# Shaping a nanobody against a RelE/ParE family toxin

The starting design was a 113-residue nanobody with no reliably predicted position on its target, a type II toxin-antitoxin system RelE/ParE family toxin from Bacteroidota. Every structure and binding verdict here came from computation, not experiment.

Target: MALKIEWTANAIEDYKQVVDYLLKEWPLKVAADFVNNLEERVDNLNSFPNIGMASLKDPSIRSIVITKHNKLYYRNSPGKIEILGIFDTRQSPGKNKYD

Starting binder: QVQLQESGGGLVQPGGSLRLSCAASGTPLKFSSVGWYRQAPGKERELVASISPLGVTIYAESVEGRFTISRDNVKNTLYLQMNSLKPEDTAMYYCRDSSRDSWGQGTQVTVSS

In silico complex, binder last:
Amino acid sequence: MALKIEWTANAIEDYKQVVDYLLKEWPLKVAADFVNNLEERVDNLNSFPNIGMASLKDPSIRSIVITKHNKLYYRNSPGKIEILGIFDTRQSPGKNKYD
Amino acid sequence: QVQLQESGGGLVQPGGSLRLSCAASGTPLKFSSVGWYRQAPGKERELVASISPLGVTIYAESVEGRFTISRDNVKNTLYLQMNSLKPEDTAMYYCRDSSRDSWGQGTQVTVSS
């Protein structure tokens, strides 16, 4: 069976904030496409848990690009994938606690 | 494979309410981004509301505050509660599983003035 995917409270909050931003500043289709793309990319982690780029700070943490402006960070652990957060790559690099 | 079947459409007066249902078979909806679209005569099909596996909802501006999307994972059914209906809500309503690019046959909603 596939790995168990768990979302942290922080990751859920990040996801909601990106969707809220897109709904406020962009056409509805952009927000819908983001949701669909995110869901597909996270689902692919069941089959390819090591596809993301490993963090230099903590090799158990990996990231995948969702859009040119957003990276999703996850931890690949025995039996599960833990979604840790979504970072807007246009923010200050000092705020990215995973890179 | 997923098969989607809508129900709950009908004729309603302005200000009235309807609840649409979309029964799914083949795969659990809880793992998919699922939603409702509508198409009025002479117009393009447009997104009305969607809900992600995590429960993140998206609504078209024209229906926000009046419509509520929800999902019953036990019954494997998607719902759209439509309140304060307006004649401009008149359309064929379709259920969609975006992950499978699957559509239902549609259910007609008509709001008479």
């Amino acid at each position: 069976m596939a790995l168990k995917i768990e979302w942290t409270a922080n990751a859920i909050e990040d996801y909601k904030q990106v969707v809220d931003y897109l709904l406020k500043e962009w056409p509805l289709k952009v927000a819908a496409d983001f949701v669909n793309n995110l869901e597909e990319r996270v689902d692919n982690l069941n089959s390819f848990p090591n596809i993301g780029m490993a963090s230099l700070k903590d090799p158990s943490i990996r990231s995948i690009v969702i859009t040119k402006h957003n990276k999703l960070y996850y931890r690949n652990s025995p039996g599960k994938i833990e979604i840790l957060g979504i970072f807007d790559t246009r923010q200050s690099p000092g705020k990215n606690k995973y890179d | 494979q997923v098969q989607l079947q809508e129900s709950g459409g009908g004729l309603v007066q302005p200000g009235g309410s309807l609840r649409l249902s979309c029964a799914a078979s083949g795969t659990p909806l809880k793992f998919s981004s699922v939603g409702w679209y509508r198409q009025a005569p002479g117009k393009e099909r447009e997104l009305v509301a969607s809900i992600s596996p995590l429960g993140v909802t998206i609504y078209a501006e024209s229906v926000e505050g009046r419509f509520t999307i929800s999902r019953d994972n036990v019954k494997n059914t998607l719902y759209l509660q439509m309140n304060s209906l307006k004649p401009e809500d008149t359309a064929m309503y379709y259920c969609r599983d975006s992950s499978r690019d699957s559509w239902g046959q549609g259910t007609q909603v008509t709001v008479s003035s």

Residues are numbered sequentially along each chain, not by an antibody scheme. Substitutions always refer to the binder, whose three recognition loops are CDR1, CDR2 and CDR3.

## Trial 1: S33K, L54W

S33K added a positive charge to CDR1, and L54W a large ring to CDR2. Neither original residue had a known partner. If tested, this pair should come out behind the starting design. The variant also lacked a dependable pose, so no contacts explained the difference.

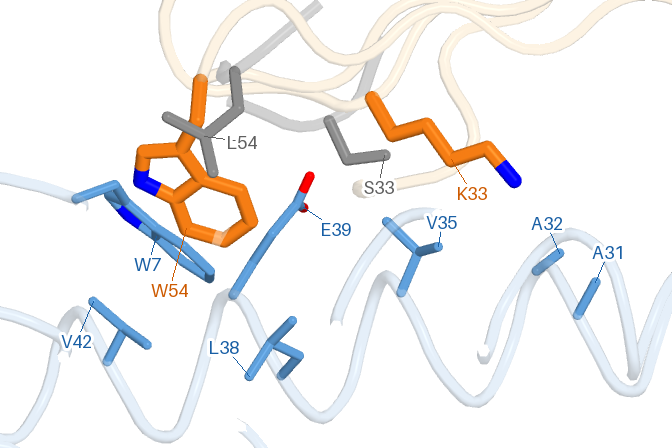
L54W and S33K are shown with target W7, V35 and E39, with old side chains gray, new ones orange and target residues blue. In every panel, a dashed line is a polar contact in that particular model; a bond that most other predictions lack is treated as absent in the text.

## Trial 2: S52D

S52D replaced a neutral CDR2 hydroxyl, of unknown role, with a carboxylate. In predicted binding against the starting design, the advantage went to the original. The placement stayed uncertain, leaving the cost of this lone substitution unexplained.

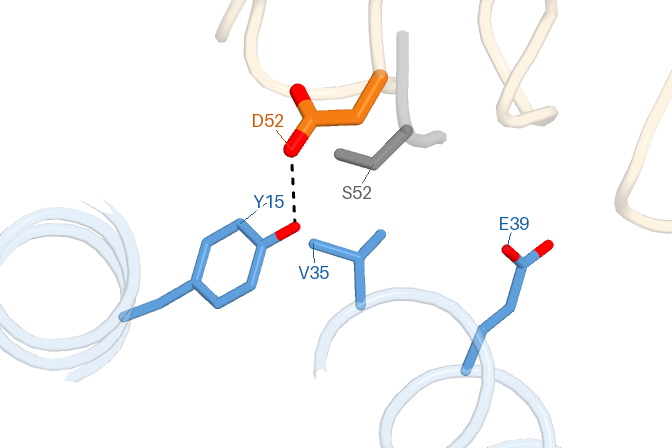
S52D is shown with target Y15, V35 and E39.

## Trial 3: S52R, P53V, L54E, Y59Q

Four CDR2 residues without established contacts changed together, bringing in opposite charges and removing a proline and an aromatic ring. Predicted binding deteriorated. No credible interface formed, and no single substitution could be blamed.

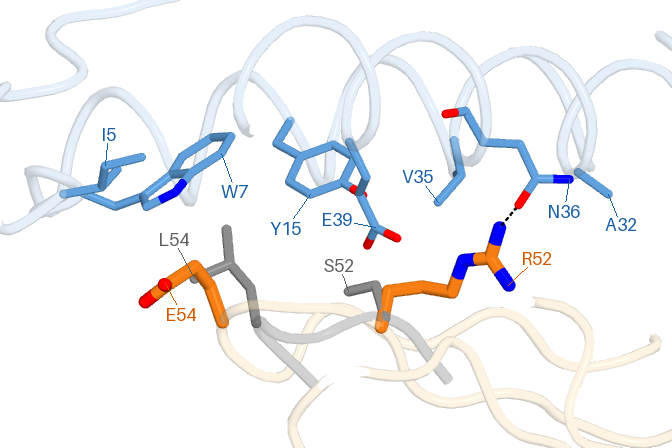
L54E and S52R are shown with target W7, Y15 and E39.

## Trial 4: L54F, S98F

Phenylalanine replaced L54 in CDR2 and S98 in CDR3, neither yet located against the target. Modelled binding by the variant trailed that of the starting design. The added hydrophobic surface did not settle the pose.

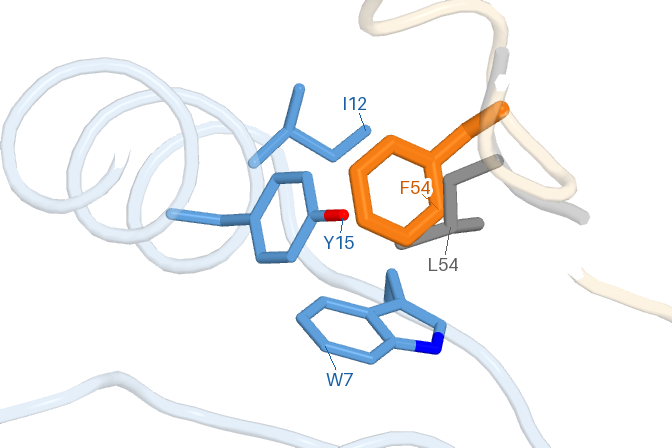
L54F is shown with target W7, I12 and Y15.

## Trial 5: S33G, I58M, Y59D, S98R

These substitutions spanned all three loops, at positions with no assigned partners, adding flexibility at 33 and 58 and charge at 59 and 98. The set appeared detrimental to predicted binding. The structure was too uncertain to say why.

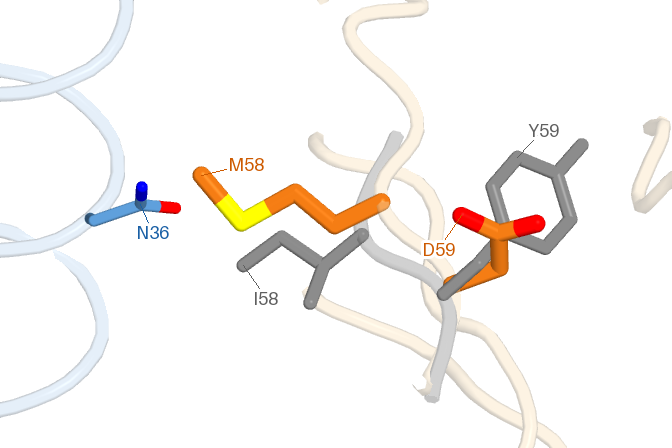
I58M and Y59D are shown with target N36, with the old binder laid onto the new pose.

## Trial 6: K30R, L54Y, V56I, T57I

K30R kept a positive charge in CDR1, while L54Y, V56I and T57I enlarged three CDR2 side chains whose contacts were unknown. In a test, this variant would be expected to finish behind the starting design. It too found no definite position, and the individual effects could not be separated.

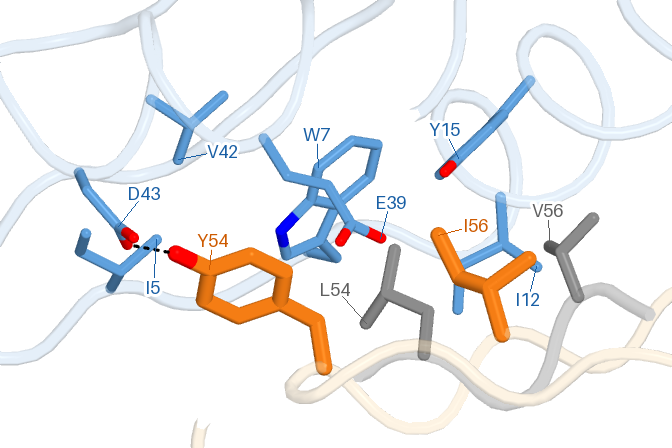
L54Y and V56I are shown with target W7, Y15, E39 and D43.

## Trial 7: I58Q

I58Q exchanged a hydrophobic CDR2 side chain, with no known partner, for a polar amide. The predicted comparison favored the starting design. Losing nonpolar surface may have mattered, but there was no trustworthy interface to confirm it.

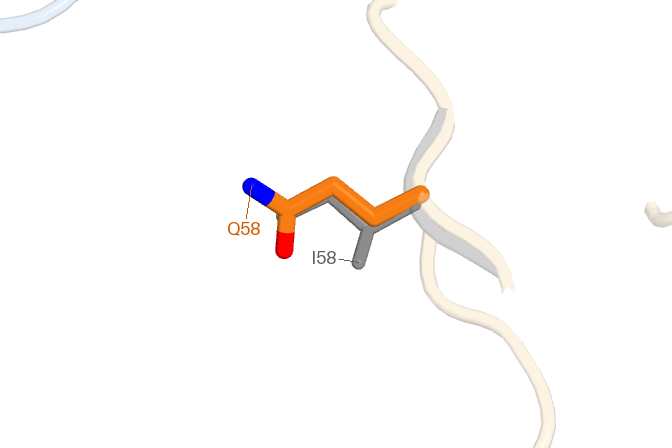
I58Q is shown with the old binder laid onto the new pose and no target residue close enough to draw.

## Trial 8: S33K, P53I, Y59F, S98L

Lysine was tried again at 33, while P53I, Y59F and S98L made CDR2 and CDR3 more hydrophobic. The original residues had no defined contacts. Computed binding worsened, and the pose remained unresolved.

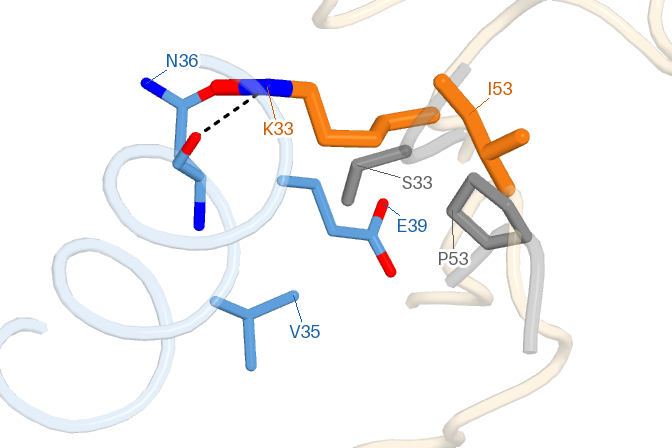
S33K and P53I are shown with target V35, N36 and E39.

## Trial 9: S52D, P53K, L54I, I58V

S52D and P53K put opposite charges side by side in the still unplaced CDR2, while L54I and I58V reshaped two hydrophobic residues. Predicted binding fell short of the starting design's. No firm pose emerged. S52D had already lost alone, so the result said little about its companions.

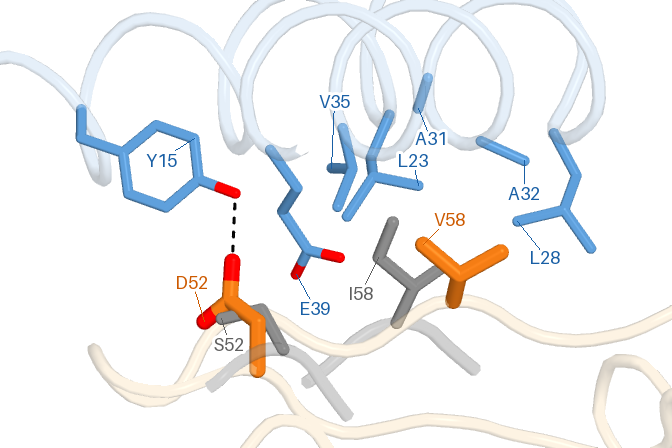
I58V and S52D are shown with target Y15, L23, L28 and E39.

## Trial 10: S52K, Y59F

S52K introduced a long, positively charged side chain, and Y59F removed a hydroxyl, both at CDR2 positions without known contacts. The pair looked harmful to modelled binding. The placement stayed doubtful, and serine 52 had now given way to aspartate, arginine and lysine without a gain.

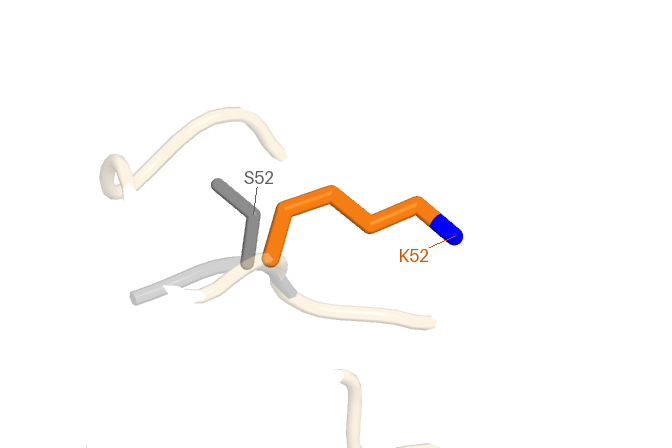
S52K is shown with the old binder laid onto the new pose and no target residue close enough to draw.

## Trial 11: V56N

V56N turned a small hydrophobic CDR2 residue, its partners undetermined, into a polar one. If tested, it should rank below the starting design. As at position 58, an amide served less well than a branched hydrocarbon, though no reliable contacts showed why.

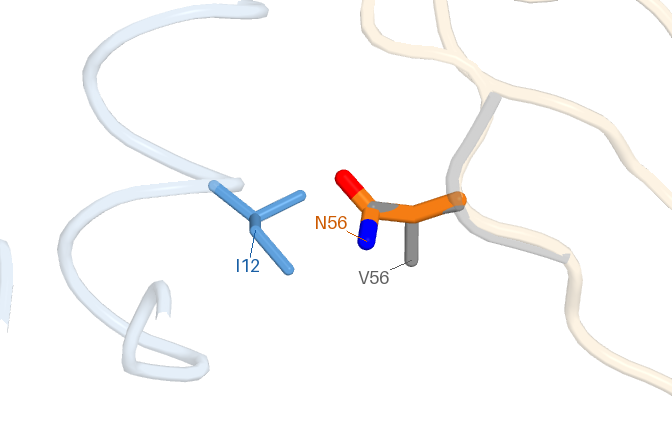
V56N is shown with target I12, with the old binder laid onto the new pose.

## Trial 12: P53R

P53R replaced a rigid CDR2 proline, which had no identified partner, with a flexible, positively charged arginine. In predicted binding, the advantage went to the variant, which became the best design so far.

The binder now had a credible pose. R53 formed a salt bridge with target D43, lay against E39 and hydrogen-bonded to the backbone of E39. Its own backbone also hydrogen-bonded to that glutamate. Charge pairing with this acidic stretch of helix probably anchored the loop, and removing proline freed a backbone NH. Valine, isoleucine and lysine had offered that NH too, but only within losing combinations.

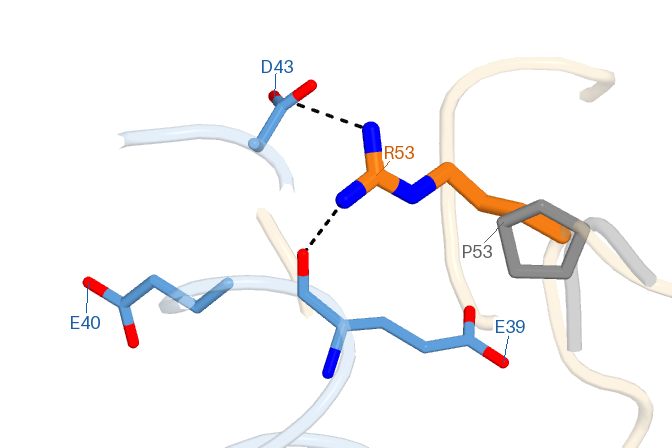
P53R is shown with target E39, E40 and D43.

## Trial 13: V56R

V56R placed another arginine in CDR2, where valine had rested against target Y15 and V19. Predicted binding deteriorated relative to the P53R design.

R56 touched V19 and V35 but not Y15. Binder S33 gained contact with target N36, while R53 stopped packing against E39. Together with V56N, this suggested that position 56 faced a hydrophobic patch ill suited to polar or charged groups.

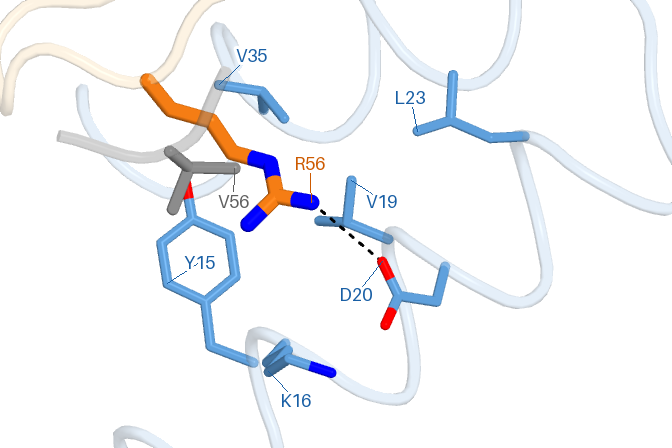
V56R is shown with target Y15, V19, D20 and V35.

## Trial 14: L54Y, I58L

Both substitutions lay in CDR2, where L54 had touched target W7 and Y15, and I58 had touched V19, L23, L28 and A31. Modelled binding by the variant surpassed that of the best design so far, and both were carried forward.

Y54 kept W7, left Y15 and reached E39, V42 and D43. It hydrogen-bonded to D43 and made backbone-mediated hydrogen bonds with E39. L58 sat against L23, A31 and A32. Binder V56 gained target V35, while R53 lost its packing against E39.

Tyrosine plausibly suited this border between hydrophobic and acidic surfaces, offering a ring to one and a hydroxyl to the other. Its share of the gain was not isolated, however, and it had been part of a losing set in trial 6, before R53 was present.

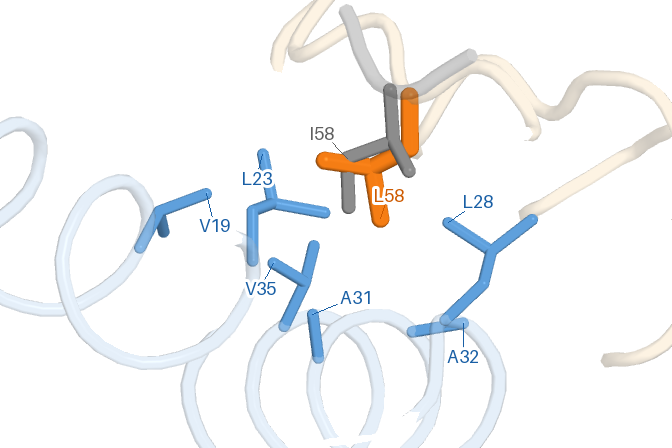
I58L is shown with target L23, L28, A31 and A32.

## Trial 15: S50R, S52M, V56P, L58I

In CDR2, S50 had only grazed target A32, and S52 had hydrogen-bonded to E39. V56 had rested on Y15 and V35, and L58 on L23, A31 and A32. The four substitutions appeared severely detrimental to predicted binding.

The pose became unreliable. Methionine could not replace the serine's hydroxyl, arginine may have crowded the interface, and proline may have distorted the loop. Any of these could have contributed.

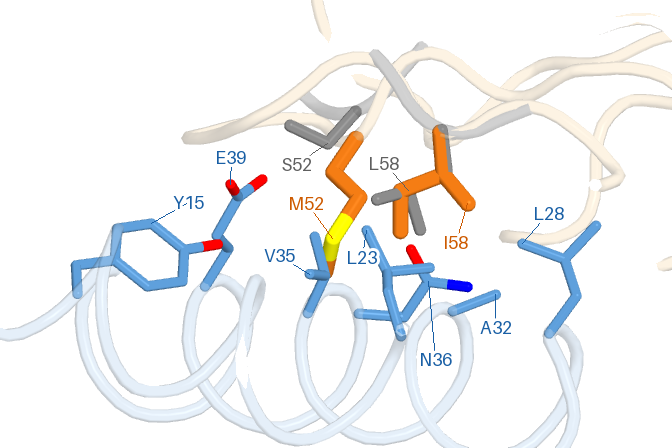
L58I and S52M are shown with target L23, A32 and E39, with the variant laid onto the earlier design's pose.

## Trial 16: V56I, T57I, S98Y, D101N

In CDR2, V56 had contacted target Y15 and V35, while T57 had no persistent partner. In CDR3, S98 had brushed N36, and D101 had made no lasting contact. If tested, this variant should come out ahead of the best design so far, and all four substitutions were kept.

I56 bridged Y15, V19 and V35, and Y98 lay against N36. I57 and N101 made no sustained contact. Binder Y54 gained target I5 but lost its hydrogen bond to the E39 backbone, and L58 traded A31 for L28.

Fuller packing at 56 and 98 was a likely explanation, although no substitution was isolated. V56I and T57I had also featured in trial 6, so any benefit may have depended on an already anchored loop.

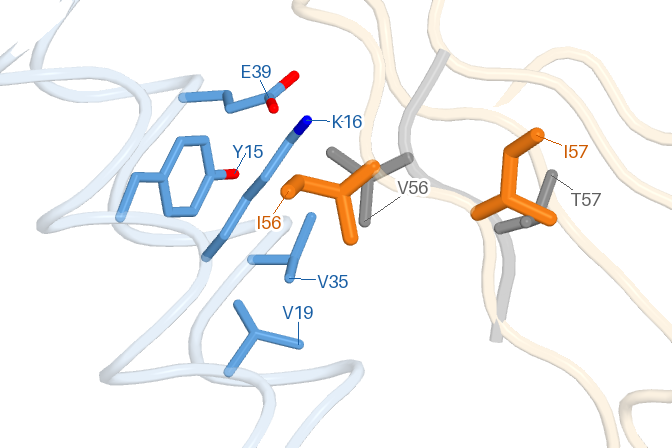
V56I and T57I are shown with target Y15, V19 and V35.

## Trial 17: S52L, Y59Q

These CDR2 substitutions replaced S52, which had hydrogen-bonded to target E39, and Y59, which had only skimmed L28. In predicted binding, the best design so far held a large advantage.

The variant had no dependable placement. Leucine would have put a bulkier, nonpolar group beside a carboxylate, consistent with every replacement of S52 having fared worse. Y59Q could also have contributed, since no variant lacking that tyrosine had won either.

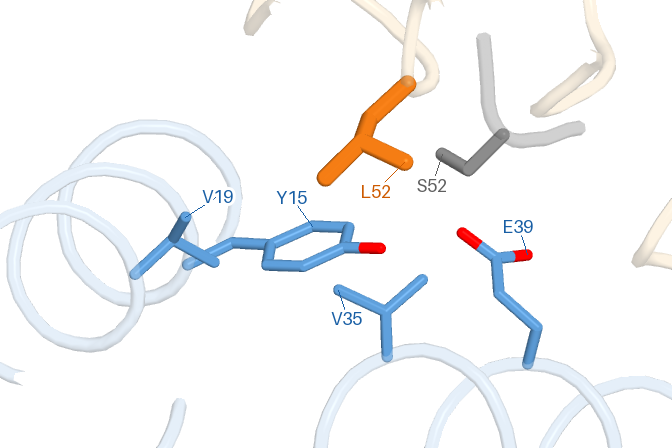
S52L is shown with target Y15, V19, V35 and E39.

## Trial 18: R53N, Y54W, L58S, Y59S

In CDR2, R53 had paired with target D43 and hydrogen-bonded to E39, and Y54 had spanned I5, W7, E39, V42 and D43. L58 had contacted L23, L28 and A32, with Y59 lightly touching L28. Computed binding deteriorated sharply after these substitutions.

No convincing pose survived. The variant had given up the arginine's charge, the hydroxyl at 54 and the hydrophobic bulk at 58, probably undermining several supports at once.

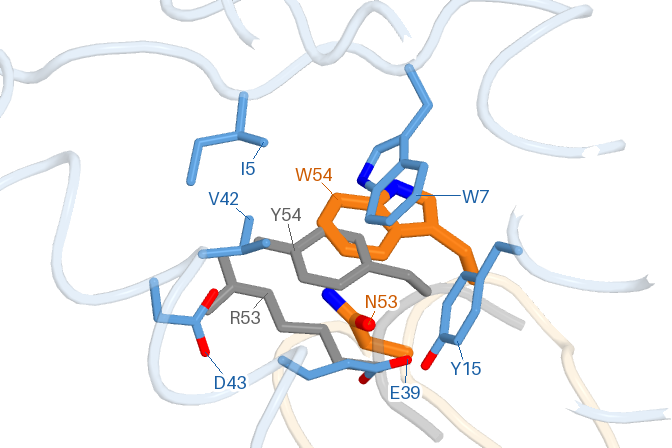
Y54W and R53N are shown with target W7, E39 and D43, with the variant laid onto the earlier design's pose.

## Trial 19: S52G, R53Y, I56S, Y98F

Binder S52 and R53 had engaged target E39, with R53 also holding D43. I56 had covered Y15, V19 and V35, and Y98 had leaned on N36. Predicted binding by the variant trailed far behind that of the best design so far.

The placement again became uncertain. Losing the serine's hydroxyl, the salt bridge and the isoleucine's packing seemed a likelier cause than the modest Y98F change, but the effects were inseparable.

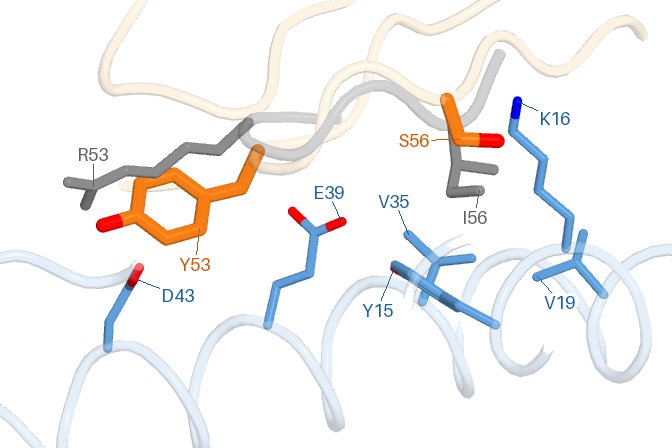
I56S and R53Y are shown with target Y15, V19, E39 and D43, with the variant laid onto the earlier design's pose.

## What this target wants from a binder

The best design overall came from trial 16 and carried P53R, L54Y, V56I, T57I, I58L, S98Y and D101N. Its predicted binding was far better than that of the start, though its interface was modelled with only moderate confidence.

Final binder: QVQLQESGGGLVQPGGSLRLSCAASGTPLKFSSVGWYRQAPGKERELVASISRYGIILYAESVEGRFTISRDNVKNTLYLQMNSLKPEDTAMYYCRDYSRNSWGQGTQVTVSS

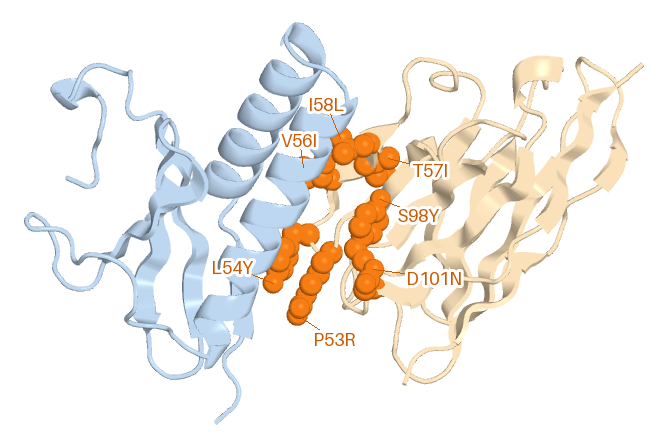
The whole final complex is shown with the target pale blue, the binder pale orange and side chains that differ from the start as orange spheres.

The predictions favored a CDR2 that matched adjoining acidic and hydrophobic surfaces. On the acidic side, they favored a small hydroxyl at binder position 52 for target E39, and arginine at 53 for D43, the only substitution shown to help on its own. Tyrosine at 54 joined the two surfaces, hydrogen-bonding to D43 while resting against V42 and the strand residues I5 and W7.

On the hydrophobic, helical side, they favored branched nonpolar residues: isoleucine at 56 for target Y15, V19 and V35, and leucine at 58 for L23, L28 and A32. Binder framework residue L47 added contact with target L28, and CDR3 residue Y98 with N36. Positions 57 and 101 had no evident direct role.

The predictions argued against replacing S52, putting polar or charged side chains at 56, or making 58 polar. With less certainty, because the evidence came from combined substitutions, they also disfavored giving up R53, Y54 or Y59.